Biochemist: Which surface does this 71-residue minibinder cover? Its target is a carboxymuconolactone decarboxylase-like domain-containing protein from Gammaproteobacteria.

Target sequence: MNDDEKTRDYNKAVAAFAKRYLPYKQPLLKTIENFSPELADVVIRHGLYEIWEEMTPLLSYRDKEIATLAALITDNTVMKEITAHTENCLIQGMSKKEVLEILTVLTLYIGVPKIINVMDAVKQAFENYDQHIKNKG

Starting binder: SDVPESLIEPGDSPDDVMQLKLLVSLGKQTLRRYGGNKSHPVVQDAFSVYEDFLREQQGEKFVDKFRQALA

Here is the predicted structure of the unmutated complex.
């Protein structure tokens, strides 16, 4: 992939990120970029555009967010990412009740204590989303 | 900031201003990569992508702010 192609994909990834995440997360793009251009290429260009747009056209964004959230909750250590991807599920049109059904299903596979451990991260996402909707007026 | 304060109005949403600042910064970064050449196809593509996002999410007023900041 030449430099022009990477630049085009990177700019598309920025636009995709801005649509898929709540605005308060958007400064993270520059934080990652300033920290490591190589990490930004992996996370932003490859992850947010190539993987999420070009390589996975059959799954909806909602499908991909559900899969991502399940993986992060199973890991059970990445609370900020659990919050962000719960918000992203809501952005994709999932109801809060549908999010809670994901947690309910996961109880079967990871157990009640792990689900309780992520409750505050999920509640934070619900609050952040409600505030975003209120701010839009 | 890459966005002149004169373009930010008191009624503008903080989230919309944050998104504008991000996209102006990234647009200027792309422009610098291509020697300030606003006619370069990659620069035009980037501006188009960012302007389309702003139009859809925040309206033509913010597209105008973006264009002025990149002028």
């Amino acid at each position: 992939m030449n430099d022009d192609e990477k630049t085009r994909d990177y700019n598309k990834a920025v636009a995709a990120f801005a649509k898929r995440y709540l605005p308060y997360k958007q400064p993270l793009l520059k934080t990652i970029e300033n920290f490591s251009p190589e990490l930004a290429d992996v996370v932003i260009r490859h992850g947010l555009y190539e993987i999420w747009e070009e390589m996975t056209p059959l799954l909806s964004y909602r499908d991909k967010e559900i899969a991502t959230l399940a993986a992060l909750i199973t890991d059970n250590t990445v609370m900020k990412e659990i919050t962000a991807h719960t918000e992203n599920c809501l952005i994709q049109g999932m109801s809060k009740k549908e999010v809670l059904e994901i947690l309910t299903v996961l109880t079967l596979y990871i157990g009640v204590p792990k689900i309780i451990n992520v409750m505050d991260a999920v509640k934070q996402a619900f609050e952040n989303y409600d505030q975003h909707i209120k701010n839009k007026g | 900031s890459d966005v002149p304060e004169s373009l930010i109005e008191p009624g503008d949403s903080p989230d919309d201003v944050m998104q504008l600042k991000l996209l102006v910064s990234l647009g200027k970064q792309t422009l610098r990569r291509y020697g300030g050449n606003k006619s370069h196809p990659v620069v035009q593509d980037a501006f188009s992508v960012y302007e389309d996002f702003l139009r859809e999410q925040q309206g033509e007023k913010f597209v105008d702010k973006f264009r002025q900041a990149l002028a």

Structural biologist: Two binder helices cover a helical stretch near the target's N-terminus, where small hydrophobic side chains lie among polar and charged ones. Every statement about binding rests on a computed assessment of a modelled structure, with nothing measured.

Biochemist: What does changing the binder's Phe53 to Val, in helix 2, do?

Structural biologist: It is predicted to boost binding greatly. Phe53 rests against the target's Ala18 and Lys19, and valine keeps both while adding Ala15. The binder's Gln57 also gains a hydrogen bond to the backbone of Ala18, so the smaller side chain may let the helix settle closer. This mutant becomes the best design so far.

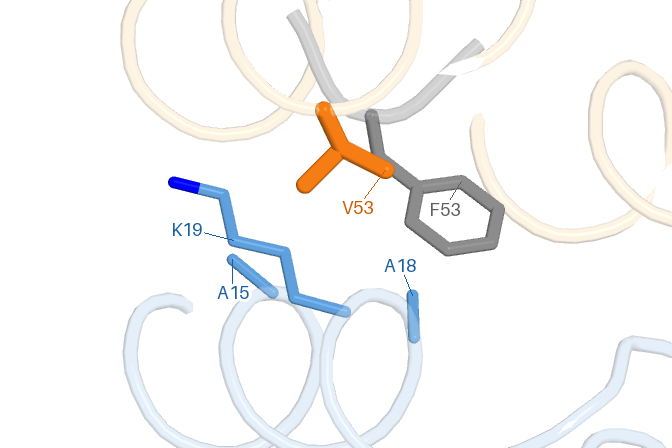
Phe53 to Val, with the old side chain gray, the new one orange, and the target's Ala15, Ala18 and Lys19 blue. Here and below, any dashes link polar atoms that lie close in one sampled model; the text counts only contacts that most of the models share.

Biochemist: Building on that, what about Gln57 to Asp, a turn further along?

Structural biologist: That is a large predicted loss. The hydrogen bond to the target's Ala18 backbone disappears, and aspartate only grazes that residue. It is probably too short, and it lacks glutamine's hydrogen-bond donor. Gln57 stays.

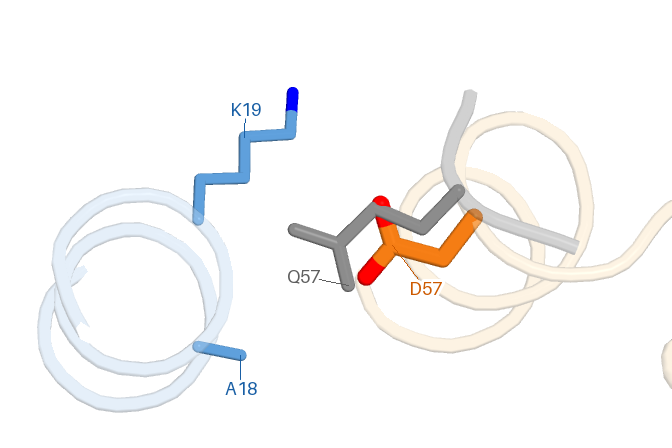
Gln57 to Asp, beside the target's Ala18 and Lys19.

Biochemist: And Val42 to Tyr, early in helix 2?

Structural biologist: The predicted effect is strongly negative. Valine nestles among the target's Asp4, Thr7 and Arg8, where an aromatic ring may not fit. The mutant cannot be placed reliably on the target, so crowding is only an inference. Valine is kept.

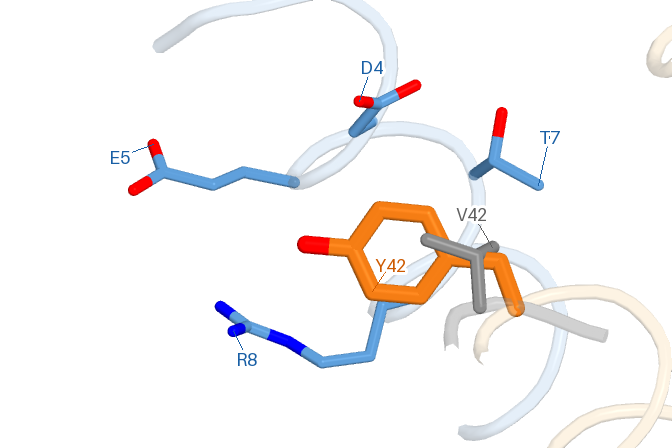
Val42 to Tyr, with the target's Asp4, Glu5, Thr7 and Arg8.

Biochemist: Suppose Val42 to Asp comes with Val49 to Met and Val53 to Leu, all in helix 2.

Structural biologist: Together they are predicted to diminish binding sharply, and none is retained. The valines cover the target from Asp4 to Lys19, with Val49 against Asn11 and Ala15. No trustworthy arrangement emerges for the mutant. Aspartate might repel the target's Asp4, but the blame cannot be assigned to one substitution.

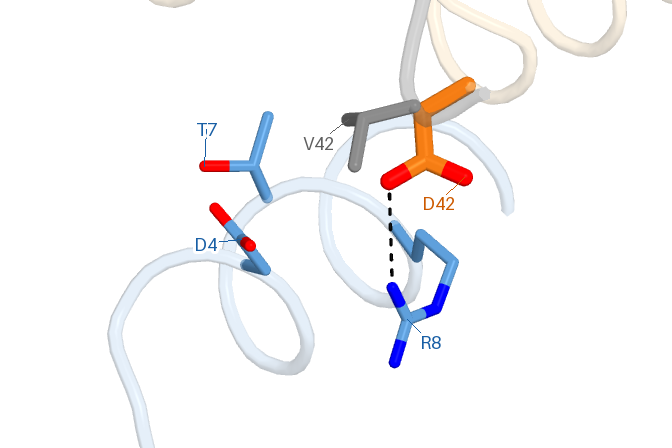
Val42 to Asp, with the target's Asp4, Thr7 and Arg8.

Biochemist: In helix 1, how does Thr30 to Glu fare?

Structural biologist: It is predicted to be very harmful, so threonine remains. Thr30 hydrogen-bonds to the target's Asn11, and a longer, charged side chain plausibly cannot fit the same space. The mutant's placement is too uncertain to say more.

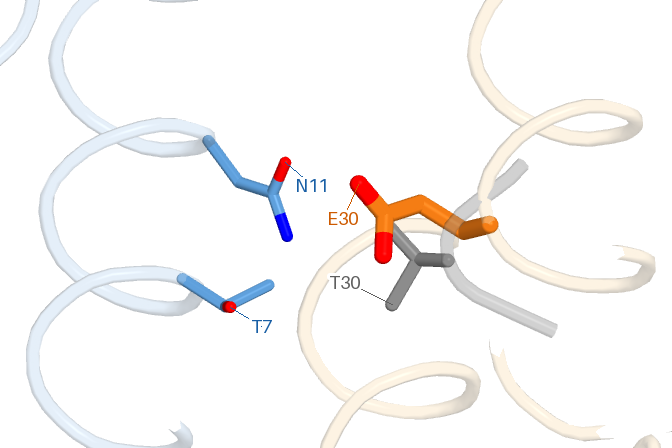
Thr30 to Glu, near the target's Thr7 and Asn11.

Biochemist: What about Leu22 to Phe, in the same helix?

Structural biologist: A predicted gain, and it joins Val53 in the best design so far. Leucine touches the target's Gln26 and Lys30, while phenylalanine also reaches Val14 and Leu29. The ring seems to fill a hydrophobic patch more completely, although the binder's Met18 and Gln19 give up some packing.

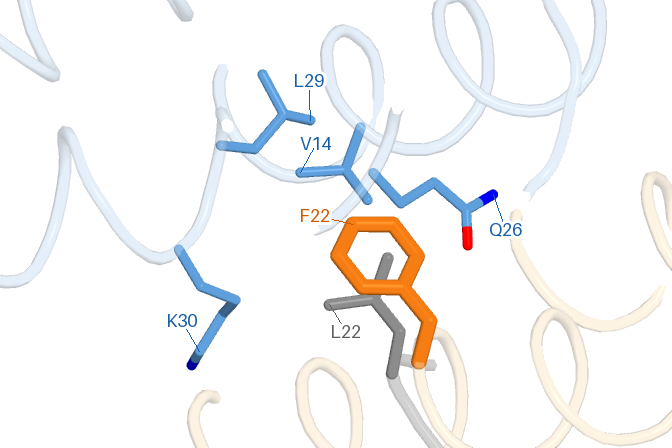
Leu22 to Phe, among the target's Val14, Gln26, Leu29 and Lys30.

Biochemist: Back in helix 2, what if Ala46 to Leu, Val49 to Lys and Gln57 to Arg are combined?

Structural biologist: The predicted loss is large, and the set is dropped. Beforehand, Ala46 and Val49 sit against the target's Asn11, and Gln57 bonds to Ala18. Afterwards there is no dependable model of the complex. Each replacement is bigger, so crowding is possible, but their effects cannot be separated.

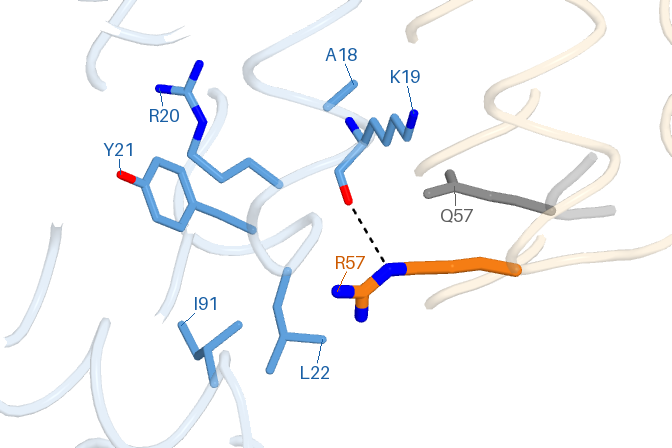
Gln57 to Arg, with the target's Ala18 through Leu22 and Ile91.

Biochemist: And Gln57 to Asn alone?

Structural biologist: It is predicted to diminish binding greatly. Asparagine loses the backbone hydrogen bond and hardly reaches the target's Ala18. It keeps the amide but is as short as aspartate, which suggests that length matters. Glutamine stays.

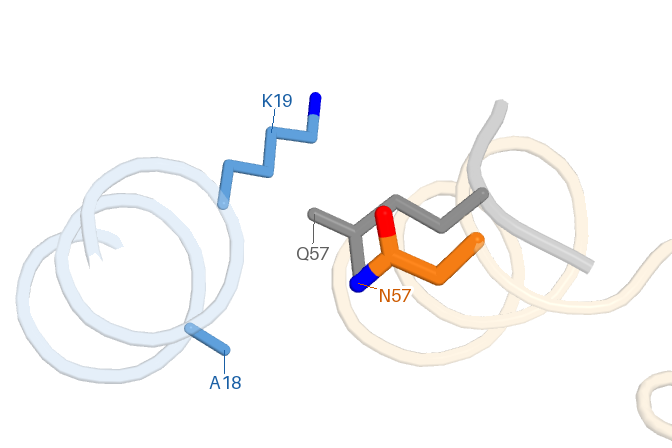
Gln57 to Asn, beside the target's Ala18 and Lys19.

Biochemist: What happens with Tyr34 to Gln, in helix 1?

Structural biologist: The predicted effect is heavily negative, so Tyr34 is kept. Tyrosine both lies against the target's Asp4 and hydrogen-bonds to it, whereas glutamine finds no lasting partner. The binder also loses its hydrogen bonds from Thr30 to Asn11 and Arg33 to Thr7, and its Asp45 salt bridge to Arg8. Despite new contacts with the target's Lys30 and Glu33, this end appears to loosen.

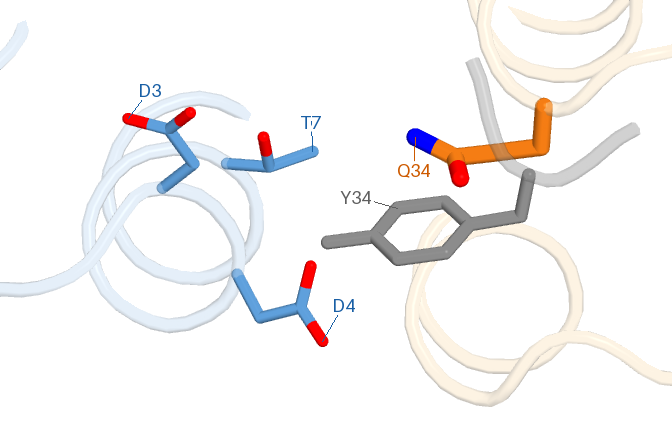
Tyr34 to Gln, near the target's Asp3, Asp4 and Thr7.

Biochemist: How about its neighbor, Arg33 to Ser?

Structural biologist: That is predicted to be harmless, with no advantage either. Arginine hydrogen-bonds to the target's Thr7, and serine makes no stable contact, so that bond apparently contributes little. The best design so far is unchanged.

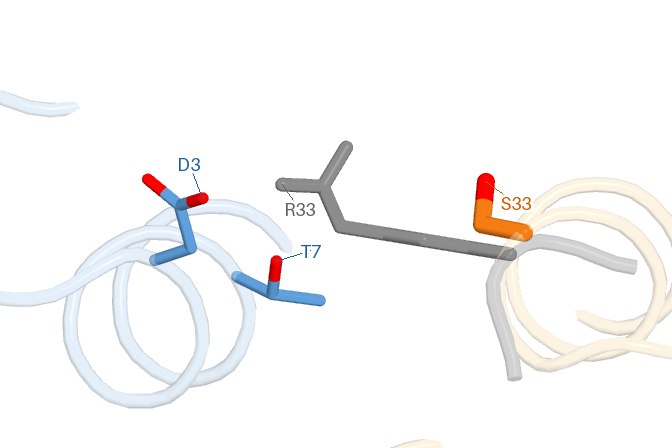
Arg33 to Ser, with the target's Asp3 and Thr7.

Biochemist: And Arg33 to Lys?

Structural biologist: Lysine is predicted to be helpful and is carried forward. It keeps the bond to the target's Thr7 and adds a salt bridge with Asp3, perhaps because its charge sits better than arginine's. Both this mutant and the serine one lose the bond from the binder's Gln57 to Ala18, so that bond alone may not explain the preference for glutamine.

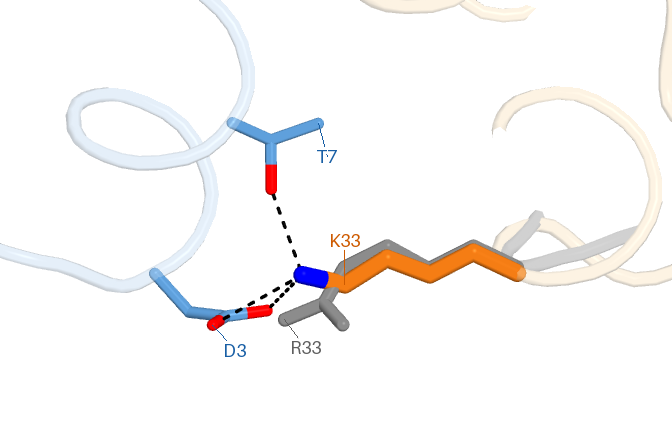
Arg33 to Lys, with the target's Asp3 and Thr7.

Biochemist: What does Tyr50 to Phe do in helix 2?

Structural biologist: The predicted effect is about neutral, and tyrosine remains. Removing the hydroxyl costs a hydrogen bond to the target's Asn11, but the ring still covers Asn11, Val14 and Ala15. Packing may be what counts, though new contacts from the binder's Asp15 and Asp16 to the target's His132 and Lys136 could be compensating.

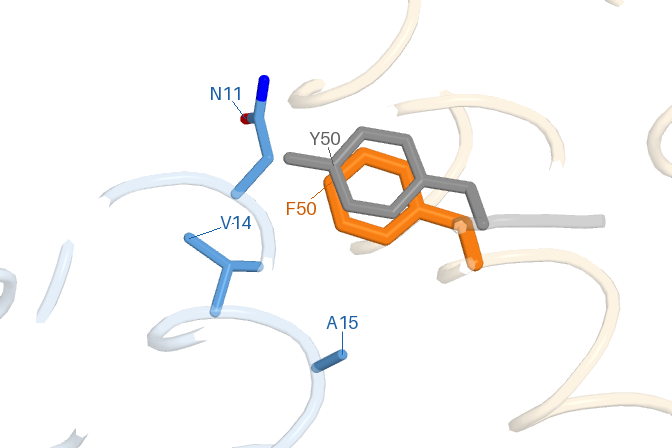
Tyr50 to Phe, beside the target's Asn11, Val14 and Ala15.

Biochemist: Take Met18 to Glu and Leu26 to Tyr in helix 1, with Val49 to Leu in helix 2.

Structural biologist: The combination is predicted to boost binding, making it the best design so far. Leu26 touches only the target's Val14, while tyrosine also lies along Lys30 and Glu33 and hydrogen-bonds to the latter. Leu49 keeps the target's Asn11 and trades Ala15 for Lys12. Glu18 merely brushes the target's Pro23, where methionine rests before the change. Tyrosine is a tempting explanation, but no mutant isolates it.

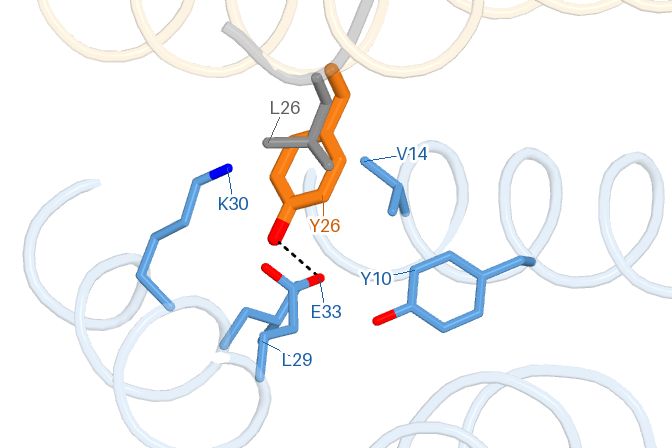
Leu26 to Tyr, among the target's Tyr10, Val14, Leu29, Lys30 and Glu33.

Biochemist: What about Gln19 to Asp in helix 1, plus Val42 to Lys and Gln57 to Ile?

Structural biologist: That gives a predicted loss, and none is adopted. Asp19 keeps a hydrogen bond to the target's Gln26, but neither it nor Ile57 bonds to the Ala18 backbone as the glutamines do. Lys42 retains only the target's Asp4 from valine's contacts, and the binder's Asp45 loses its salt bridge to Arg8. Any of these could contribute.

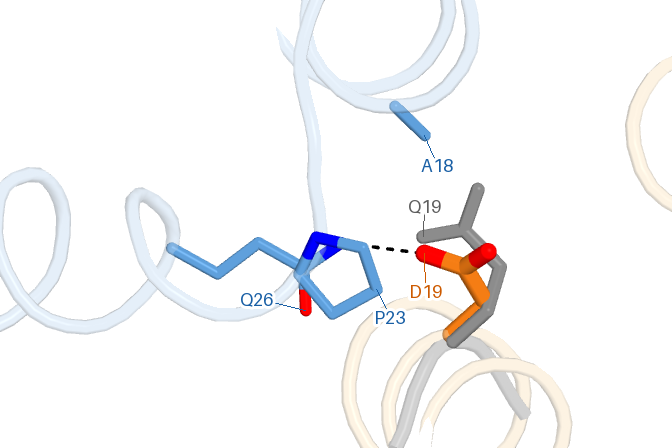
Gln19 to Asp, near the target's Ala18, Pro23 and Gln26.

Biochemist: And Val53 to Gln?

Structural biologist: It is predicted to be harmful, so valine stays. Glutamine still meets the target's Lys19 but loses Ala15, and the binder's Gln19 lets go of Ala18. As with phenylalanine, a larger side chain seems to suit this alanine-lined surface less well.

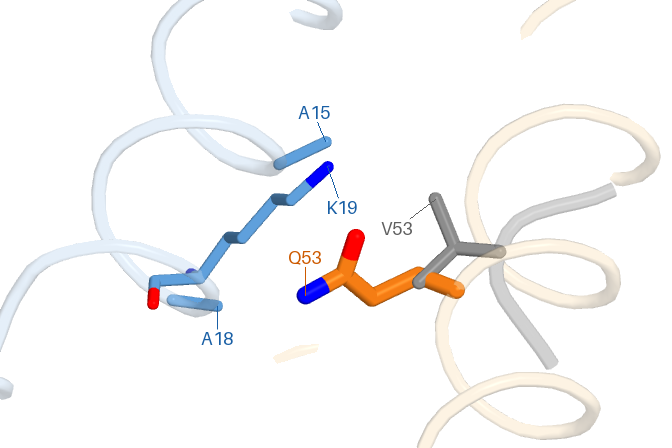
Val53 to Gln, with the target's Ala15, Ala18 and Lys19.

Biochemist: How does Lys33 to His compare?

Structural biologist: Predicted binding is essentially unchanged, and lysine is kept. Histidine gives up the salt bridge to the target's Asp3 and the bond to Thr7, but leans on Asp3 and hydrogen-bonds to it. Engaging Asp3 may matter more than how it is done.

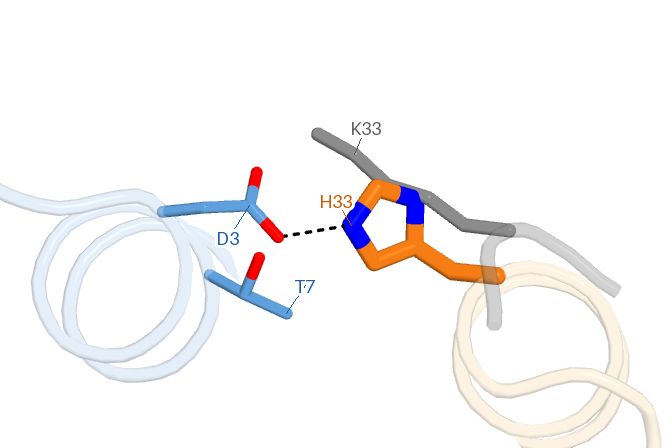
Lys33 to His, with the target's Asp3 and Thr7.

Biochemist: Which design is best overall?

Structural biologist: The one carrying Met18 to Glu, Leu22 to Phe, Leu26 to Tyr, Arg33 to Lys, Val49 to Leu and Phe53 to Val. It shows a large predicted gain over the start, and its interface is modelled with confidence.

Its sequence: SDVPESLIEPGDSPDDVEQLKFLVSYGKQTLRKYGGNKSHPVVQDAFSLYEDVLREQQGEKFVDKFRQALA

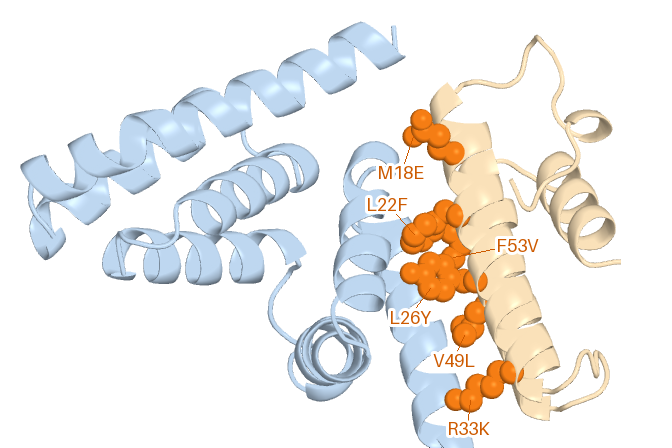
The whole final complex, with the target pale blue, the binder pale orange, and side chains that differ from the start as orange spheres.

Biochemist: So what does this target want from a binder?

Structural biologist: On helix 1, the predictions favor an aromatic ring at 22 against the target's Val14 and Leu29, threonine at 30 for Asn11, and tyrosine at 34 for Asp4. Position 33 is tolerant, with lysine or histidine able to reach Asp3. Tyr26 is supported only in company with Glu18 and Leu49.

On helix 2, they favor compact valines at 42 and 53, a ring at 50 with or without its hydroxyl, and glutamine's reach at 57 toward the target's Ala18. They argue against shortening 57, putting large rings at 42 or 53, placing glutamate at 30, or using glutamine at 34 or 53.